# Mutations in a minibinder against a DUF4488 domain-containing protein

Target, a DUF4488 domain-containing protein: MFKKRSKAIALLLLVASFQACTTQKLSLKANKPFVGIWQNVKEKGSFITYTEDGHFYNSYKEGDSQVITHSGHYKVIGDGAYLLDITYELPNRKYALKDRQYINHYVFGKDMKSVKLSGVVYSKSGPDTLKWEESMVKVKSF

Starting binder: VKIIAGFGLDERALEHAERAAEIIAGIPVDDEPFDDDAEIDPDDLEAGGARLRRDFRRSFRQLRQ

Here is the predicted structure of the unmutated complex.
Amino acid sequence: MFKKRSKAIALLLLVASFQACTTQKLSLKANKPFVGIWQNVKEKGSFITYTEDGHFYNSYKEGDSQVITHSGHYKVIGDGAYLLDITYELPNRKYALKDRQYINHYVFGKDMKSVKLSGVVYSKSGPDTLKWEESMVKVKSF
Amino acid sequence: VKIIAGFGLDERALEHAERAAEIIAGIPVDDEPFDDDAEIDPDDLEAGGARLRRDFRRSFRQLRQ
């Protein structure tokens, strides 16, 4: 009786471990097309970097410096969308980024080296949203 | 290359940004500054990102004063 319970507990732990590992691998695979450094087509000093482990940061060049505006985590969820969980923002007056989740929509170009991104951003005050759509090109693969 | 960030940026994100900053430093950008005083059409979806970035730039410049 005790030996049967121990085997059942061990089997449950093994199954749970495999499920967790498989889920993590599938999430990392789905992120792979984004991994790299992307440059904004219309504002060449503006960049987005996505990492393999599911982090992102947005930045702009100012002189010899790079200013990070916001960052956090991203997770591709399918159907041309990814979740964006923003954990850091540079001080700003109008828009609510930190401690929010957003959904970005994407359409890759044929060579997977370009992407059109779109979404909304909420205002810090009032009900207004900022709708946006931008084209990015990949300038570095990791 | 100098990274500028406020309080609360995760150390892992900063480490990644430092590695990427050397690559970004070598990428050509336009020499003409973005005109932060230009009128931006609120209905133009392509201008939405520019409005967000302008707010960051204006707020950051005020912090440096």

All structures and outcomes here are computed predictions, not measurements.

## Contacts from the two helices

Round 1. Binder D55 lies against target R93, K94 and Y95, and binder Q62 hydrogen-bonds to R93. What do D55Q and Q62W do?

Result: Predicted binding is about the same, so the starting design remains the template for further mutations. Both positions lose contact with target R93, suggesting that those contacts contribute little.

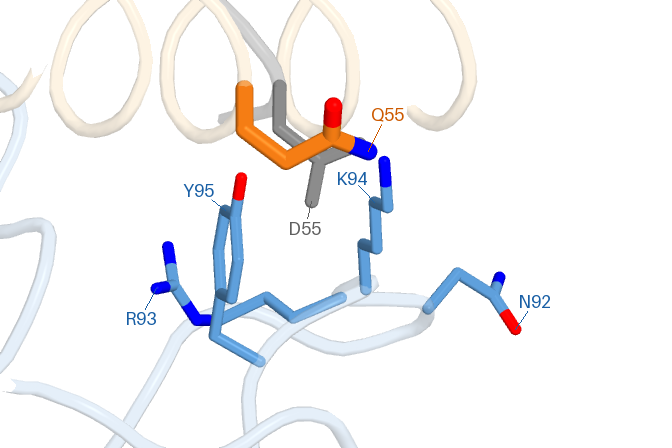
D55Q beside target N92, R93, K94 and Y95, with the old side chain gray, the new one orange and target residues blue. In every panel, a dashed line is a polar contact in that particular model; the text goes by what most predictions agree on, which may be fewer bonds.

Round 2. Binder A20 touches target I37, L45 makes a backbone hydrogen bond with target E133, G48 grazes target W132, and D55 meets the target's R93–Y95 loop. How does A20I fare with L45D, G48A and D55E?

Result: The calculation has no preference, and the template stays. I20 reaches target T49 and Y57, and A48 settles against W132, but D45 loses the backbone bond. Gains and losses may cancel.

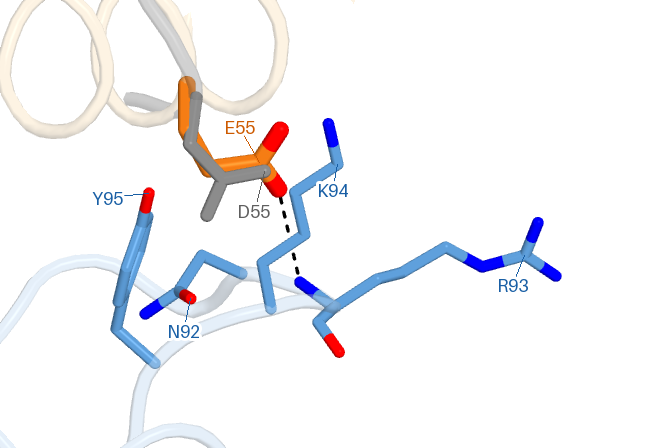
D55E beside target N92, R93, K94 and Y95.

Round 3. Binder A17, in helix 1, touches target Y57. What does A17F do?

Result: It is predicted to boost binding and joins the template. F17 contacts both Y57 and I68 on the target's strands, probably covering nonpolar surface that alanine is too short to span.

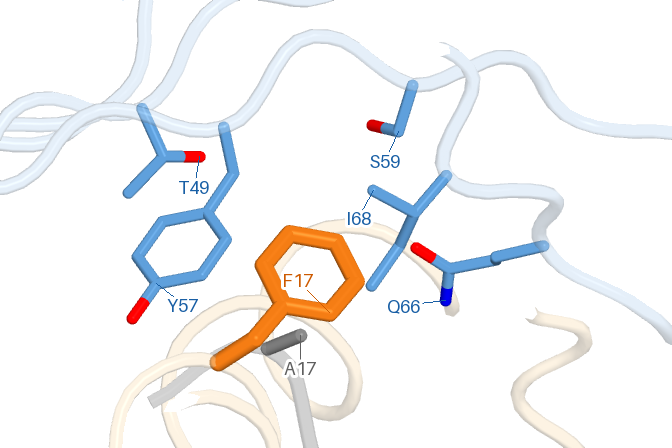
A17F among target Y57, S59, Q66 and I68.

Round 4. Binder loop residue F7 only brushes target Y88, while D55 rests on the target's R93–Y95 loop. What follows from F7E and D55E?

Result: Predicted binding holds steady, and neither is kept. E7 remains peripheral, and E55 shifts along the same target loop to include N92, apparently an even trade.

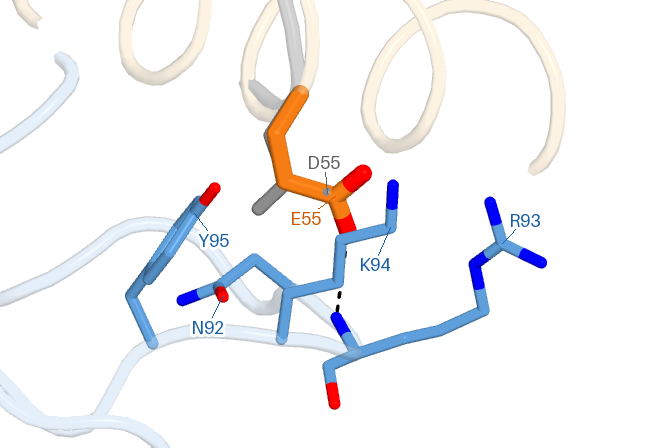
D55E near target N92, R93, K94 and Y95.

## The long loop and its flanking helices

Round 5. Binder I23 touches target I37 and K140, and I27 touches target F47 and V139. L45 bonds to the backbone of target E133, while G48 skims target L130–W132. What happens with I23W, I27D, L45K and G48L?

Result: The set is strongly disfavored by the calculation and is dropped. The binder cannot be placed reliably, so contacts offer no explanation. Crowding, or a charge on nonpolar surface, is possible.

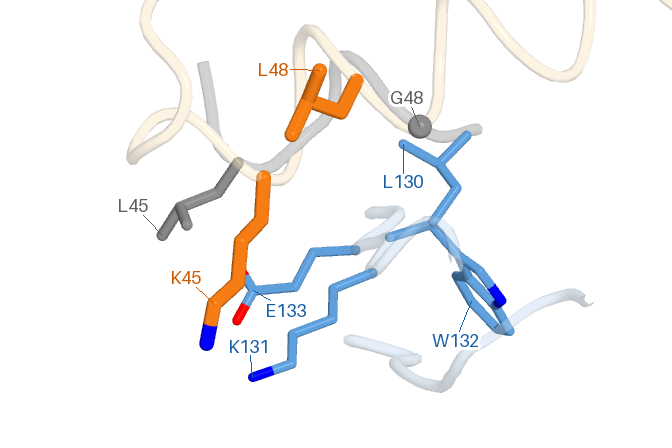
L45K and G48L with target L130, K131, W132 and E133.

Round 6. Binder I27 covers target F47 and V139, and D55 hydrogen-bonds to the backbone of target K94. What do I27N and D55V do?

Result: The variant is predicted to bind worse and is set aside. N27 loses both nonpolar contacts, and V55 loses the hydrogen bond. Since position 55 has tolerated other changes, the missing isoleucine is the likelier cause.

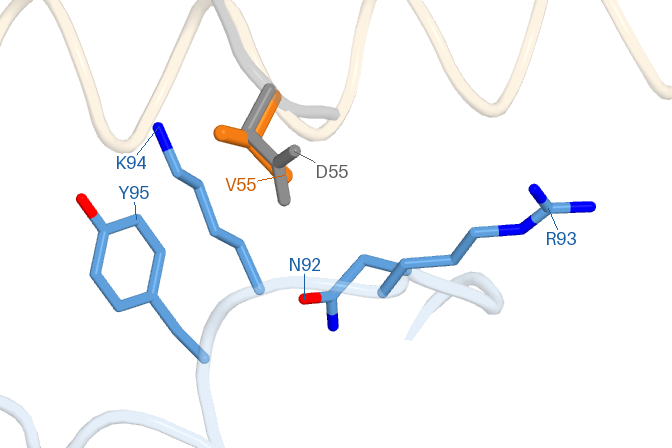
D55V beside target N92, R93, K94 and Y95.

Round 7. Binder A20 sits on target I37 and T49, and L45 pairs its backbone with target E133. How does A20I fare with L45P?

Result: The pair is predicted to boost binding greatly and enters the template. I20 adds target Y57. P45, lacking an amide hydrogen, gives up the backbone bond, while neighboring E46 gains a hydrogen bond to the backbone of target S135. Fuller packing and a stiffer loop may both help, but neither mutation is tested alone, and A20I brings no net gain in round 2.

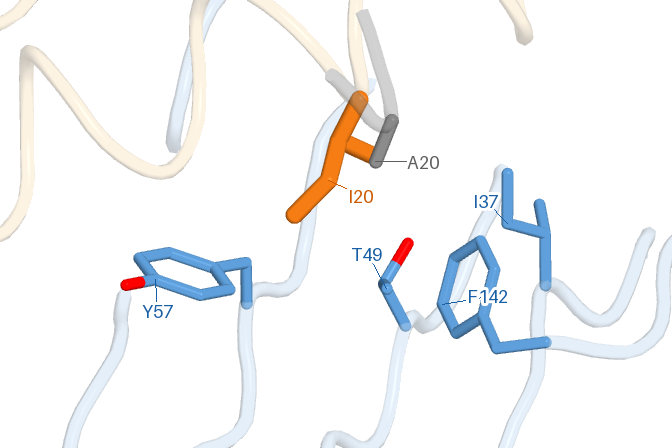
A20I among target I37, T49, Y57 and F142.

Round 8. Binder V29 nestles against target K44, G45, F47 and K61, and R53 forms salt bridges with target E43 and E134. A5 and G49 hardly reach the target. What comes of A5L, V29E, G49D and R53E?

Result: This variant is predicted to bind far worse, so the template stands. E29 loses target F47, and neither D49 nor E53 holds a stable contact. The new acids are plausibly repelled by the target's glutamates.

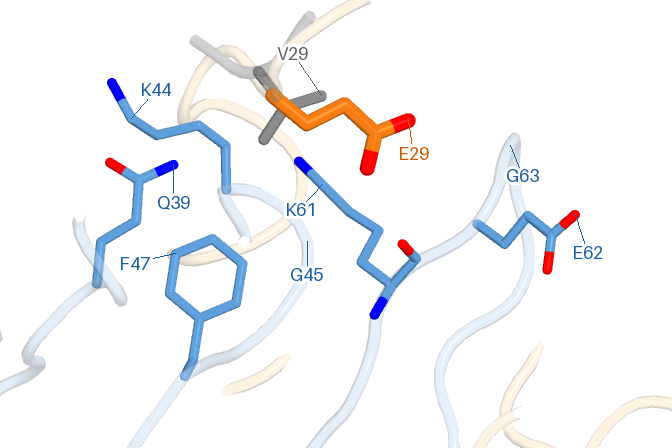
V29E among target K44, G45, F47 and K61.

Round 9. Binder E46 forms a salt bridge with target K42 and hydrogen-bonds to S135, while R53 pairs with target E43 and E134. What do E46R and R53Y do?

Result: They are predicted to diminish binding and are not kept. R46 puts a positive charge beside K42, and Y53 trades its salt bridges for contacts with target N58 and T69. Lost charge pairing is the likely cost.

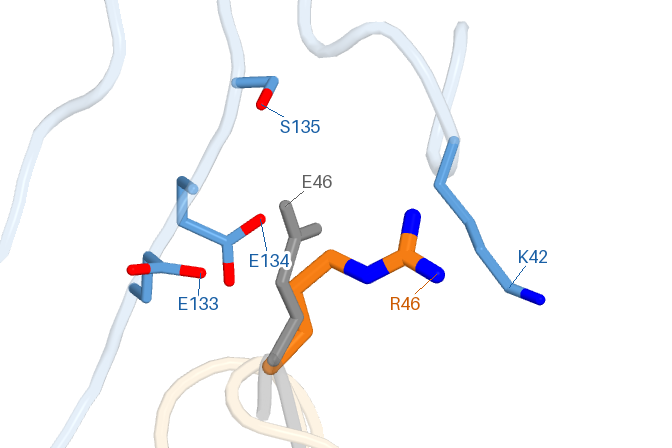
E46R beside target K42, E133, E134 and S135.

## Around the target's Y88–L97 segment

Round 10. The backbone of binder G6 hydrogen-bonds to target Y88, and D55 now only grazes target K94 and Y95. What is the effect of G6L and D55E?

Result: The calculation rates the variant level with the template, which stays. L6 adds target L90 and P91, and E55 sits closer to the same loop. Extra contact at these positions does not ensure a gain.

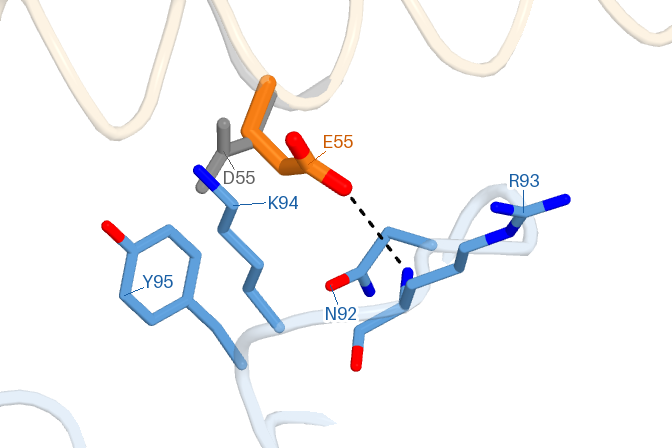
D55E with target N92, R93, K94 and Y95.

Round 11. Binder G6 and L9 contact target Y88, P28 bonds through its backbone to target Q39, and L52 touches target Y95. What about G6Y, L9V, P28D and L52R?

Result: Predicted binding barely moves, and none is retained. The old contacts persist, Y6 reaches target L90 and P91, and R52 adds target W132 and a salt bridge with E134. The cost of stripping water from arginine may offset that bridge.

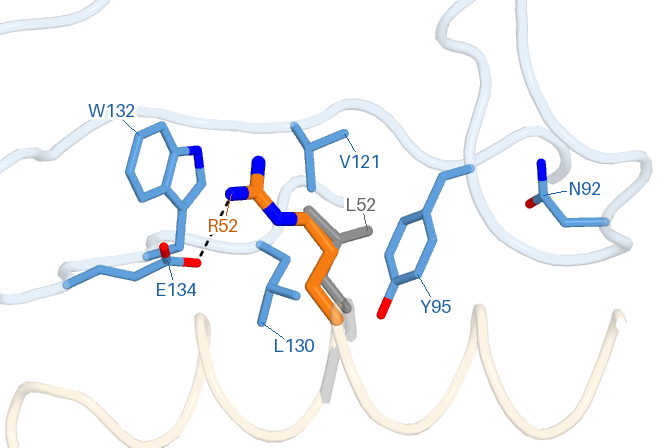
L52R among target Y95, V121, W132 and E134.

Round 12. Binder H16 touches target T51 and hydrogen-bonds to Y57, while F60 lies against target E62 and V67. How do H16V and F60W fare?

Result: The pair is favored by the calculation and is carried forward. V16 keeps only its packing against Y57. W60 retains V67 and hydrogen-bonds to E62, presumably through the ring NH that phenylalanine lacks. Either mutation could supply the gain.

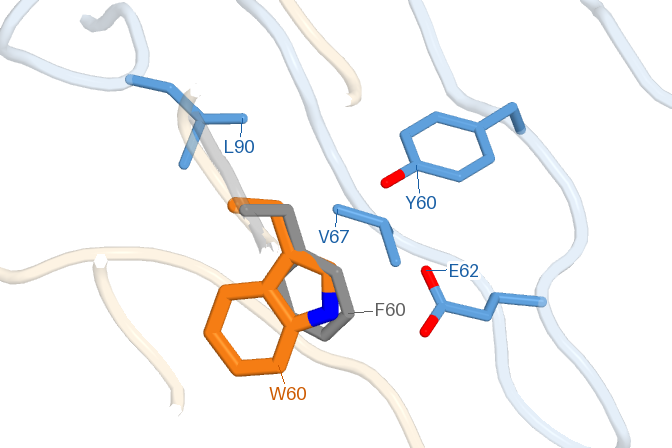
F60W among target Y60, E62, V67 and L90.

## Across the target's strands

Round 13. Binder L52, in helix 2, now touches target Y95, V121 and W132. What does L52I do?

Result: The calculation finds little difference, and leucine stays. I52 exchanges target Y95 for L130, suggesting that this patch accepts either branching pattern.

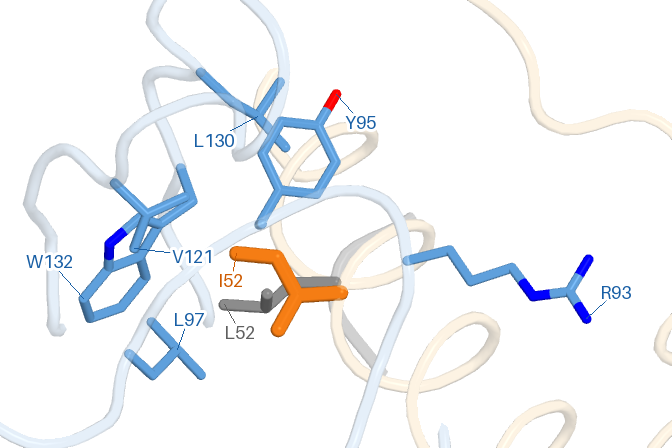
L52I among target Y95, V121, L130 and W132.

Round 14. Binder strand residue I3 rests on target I68, and G48 in helix 2 skims target L130–W132. What follows from I3V and G48N?

Result: The pair is predicted to diminish binding and is dropped. V3 keeps I68, while N48 meets L130 and W132 and bonds to the K131 backbone. Binder D44 loses its salt bridge with target K42, so accommodating asparagine may disturb the preceding loop.

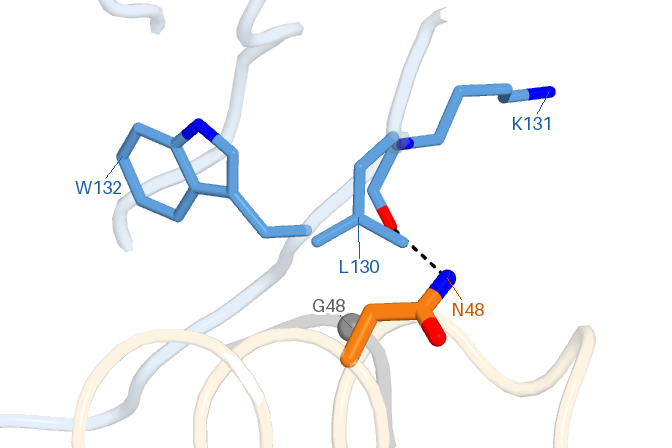
G48N beside target L130, K131 and W132.

Round 15. Binder F17 spans target Y57, S59, Q66 and I68, and I23 touches target I37 and K140. P28 bonds to target Q39, and P45 brushes target E133. What do F17S, I23V, P28K and P45G do?

Result: They are heavily disfavored by the calculation, and the template is unchanged. S17 and K28 make no lasting contact, although V23 keeps its partners and G45 restores the backbone bond to E133. Given round 3, losing the F17 ring probably contributes.

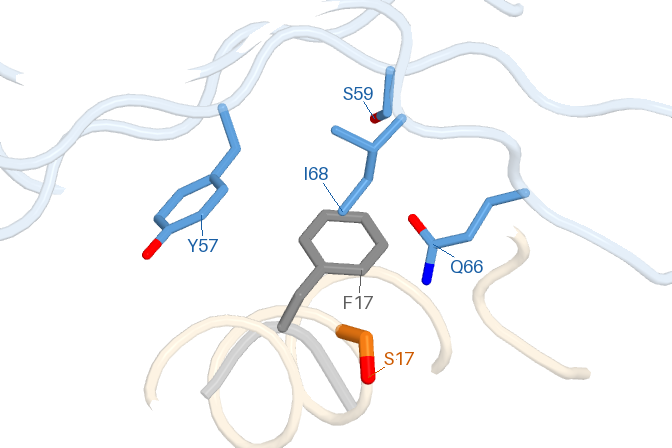
F17S among target Y57, S59, Q66 and I68.

Round 16. Binder E46 engages target K42 and S135 but sits near the like-charged E133. F56 touches target T69, H70, L90, R93 and L97. What happens with E46N and F56M?

Result: Predicted binding is similar, and neither is adopted. N46 loses the salt bridge and hydrogen bonds, and M56 contacts target T69, N92 and L97. Reduced repulsion and a new bridge from binder D55 to target K94 may compensate.

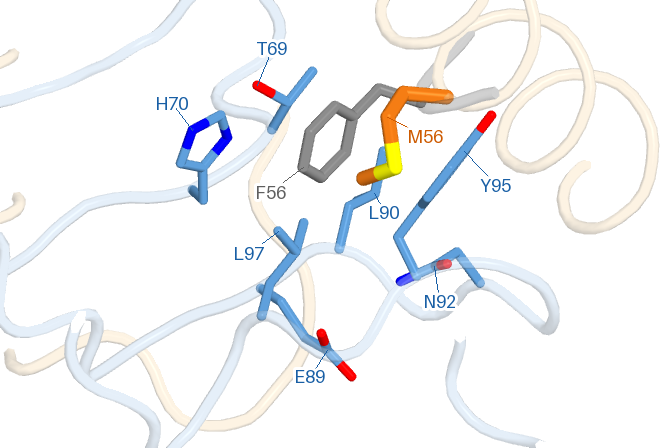
F56M among target T69, H70, L90, N92 and L97.

Round 17. Binder I3 touches target I68, G6 and L9 meet target Y88, and F56 spans target T69, H70 and the L90–L97 loop. How do I3V, G6Y, L9F and F56I fare?

Result: The variant is predicted to bind better and becomes the template. Y6 lies against target Y88 and P91, and F9 links target Y57, I68 and Y88. V3 keeps I68, while I56 retains only T69. Broader aromatic packing may explain the gain, though no mutation is isolated and G6Y also appears in neutral round 11.

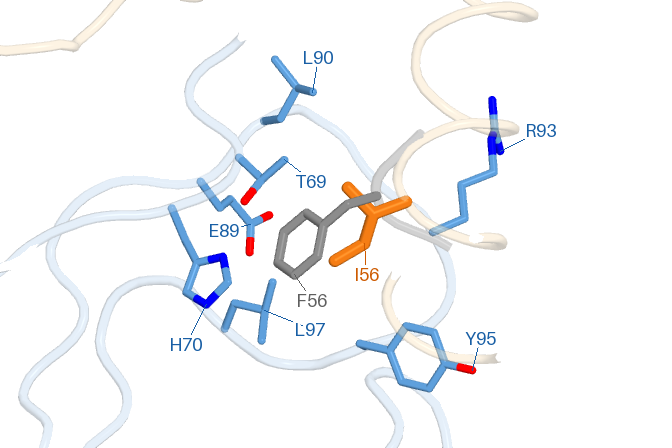
F56I among target T69, H70, L90, R93 and L97.

## What this target wants

The round 17 design is the best overall and is predicted to bind far better than the start, with a confidently modelled interface. It carries I3V, G6Y, L9F, H16V, A17F, A20I, L45P, F56I and F60W.

Final binder: VKVIAYFGFDERALEVFERIAEIIAGIPVDDEPFDDDAEIDPDDPEAGGARLRRDIRRSWRQLRQ

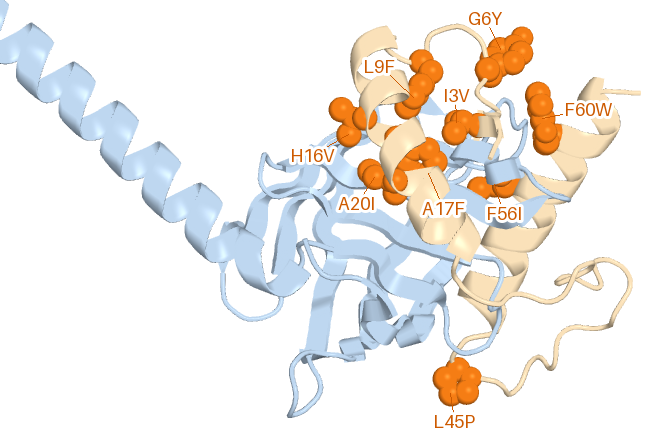
The final complex, with the target pale blue, the binder pale orange and side chains that differ from the start as orange spheres.

The predictions favor large nonpolar side chains over target I37, T49, Y57, I68 and Y88. Binder F17 has the clearest support, while Y6, F9 and I20 are favored in combinations, as are P45 and W60 elsewhere. Binder K2 and I4 pair their backbones with target Q66 and I68, and binder I23, I24, I27 and V29 extend the nonpolar cover across target I37, F47 and V139.

The favored designs also match charges: binder D44 and E46 face target K42, binder R53 faces target E43 and E134, and binder R64 faces target E62. Binder positions 52 and 55 appear fairly tolerant.

The predictions argue against small or polar replacements for binder F17 and I27, acids at 29, 49 and 53, a positive charge at 46, and side chains larger than alanine at 48. Each of these cautions is inferred from mutations made together.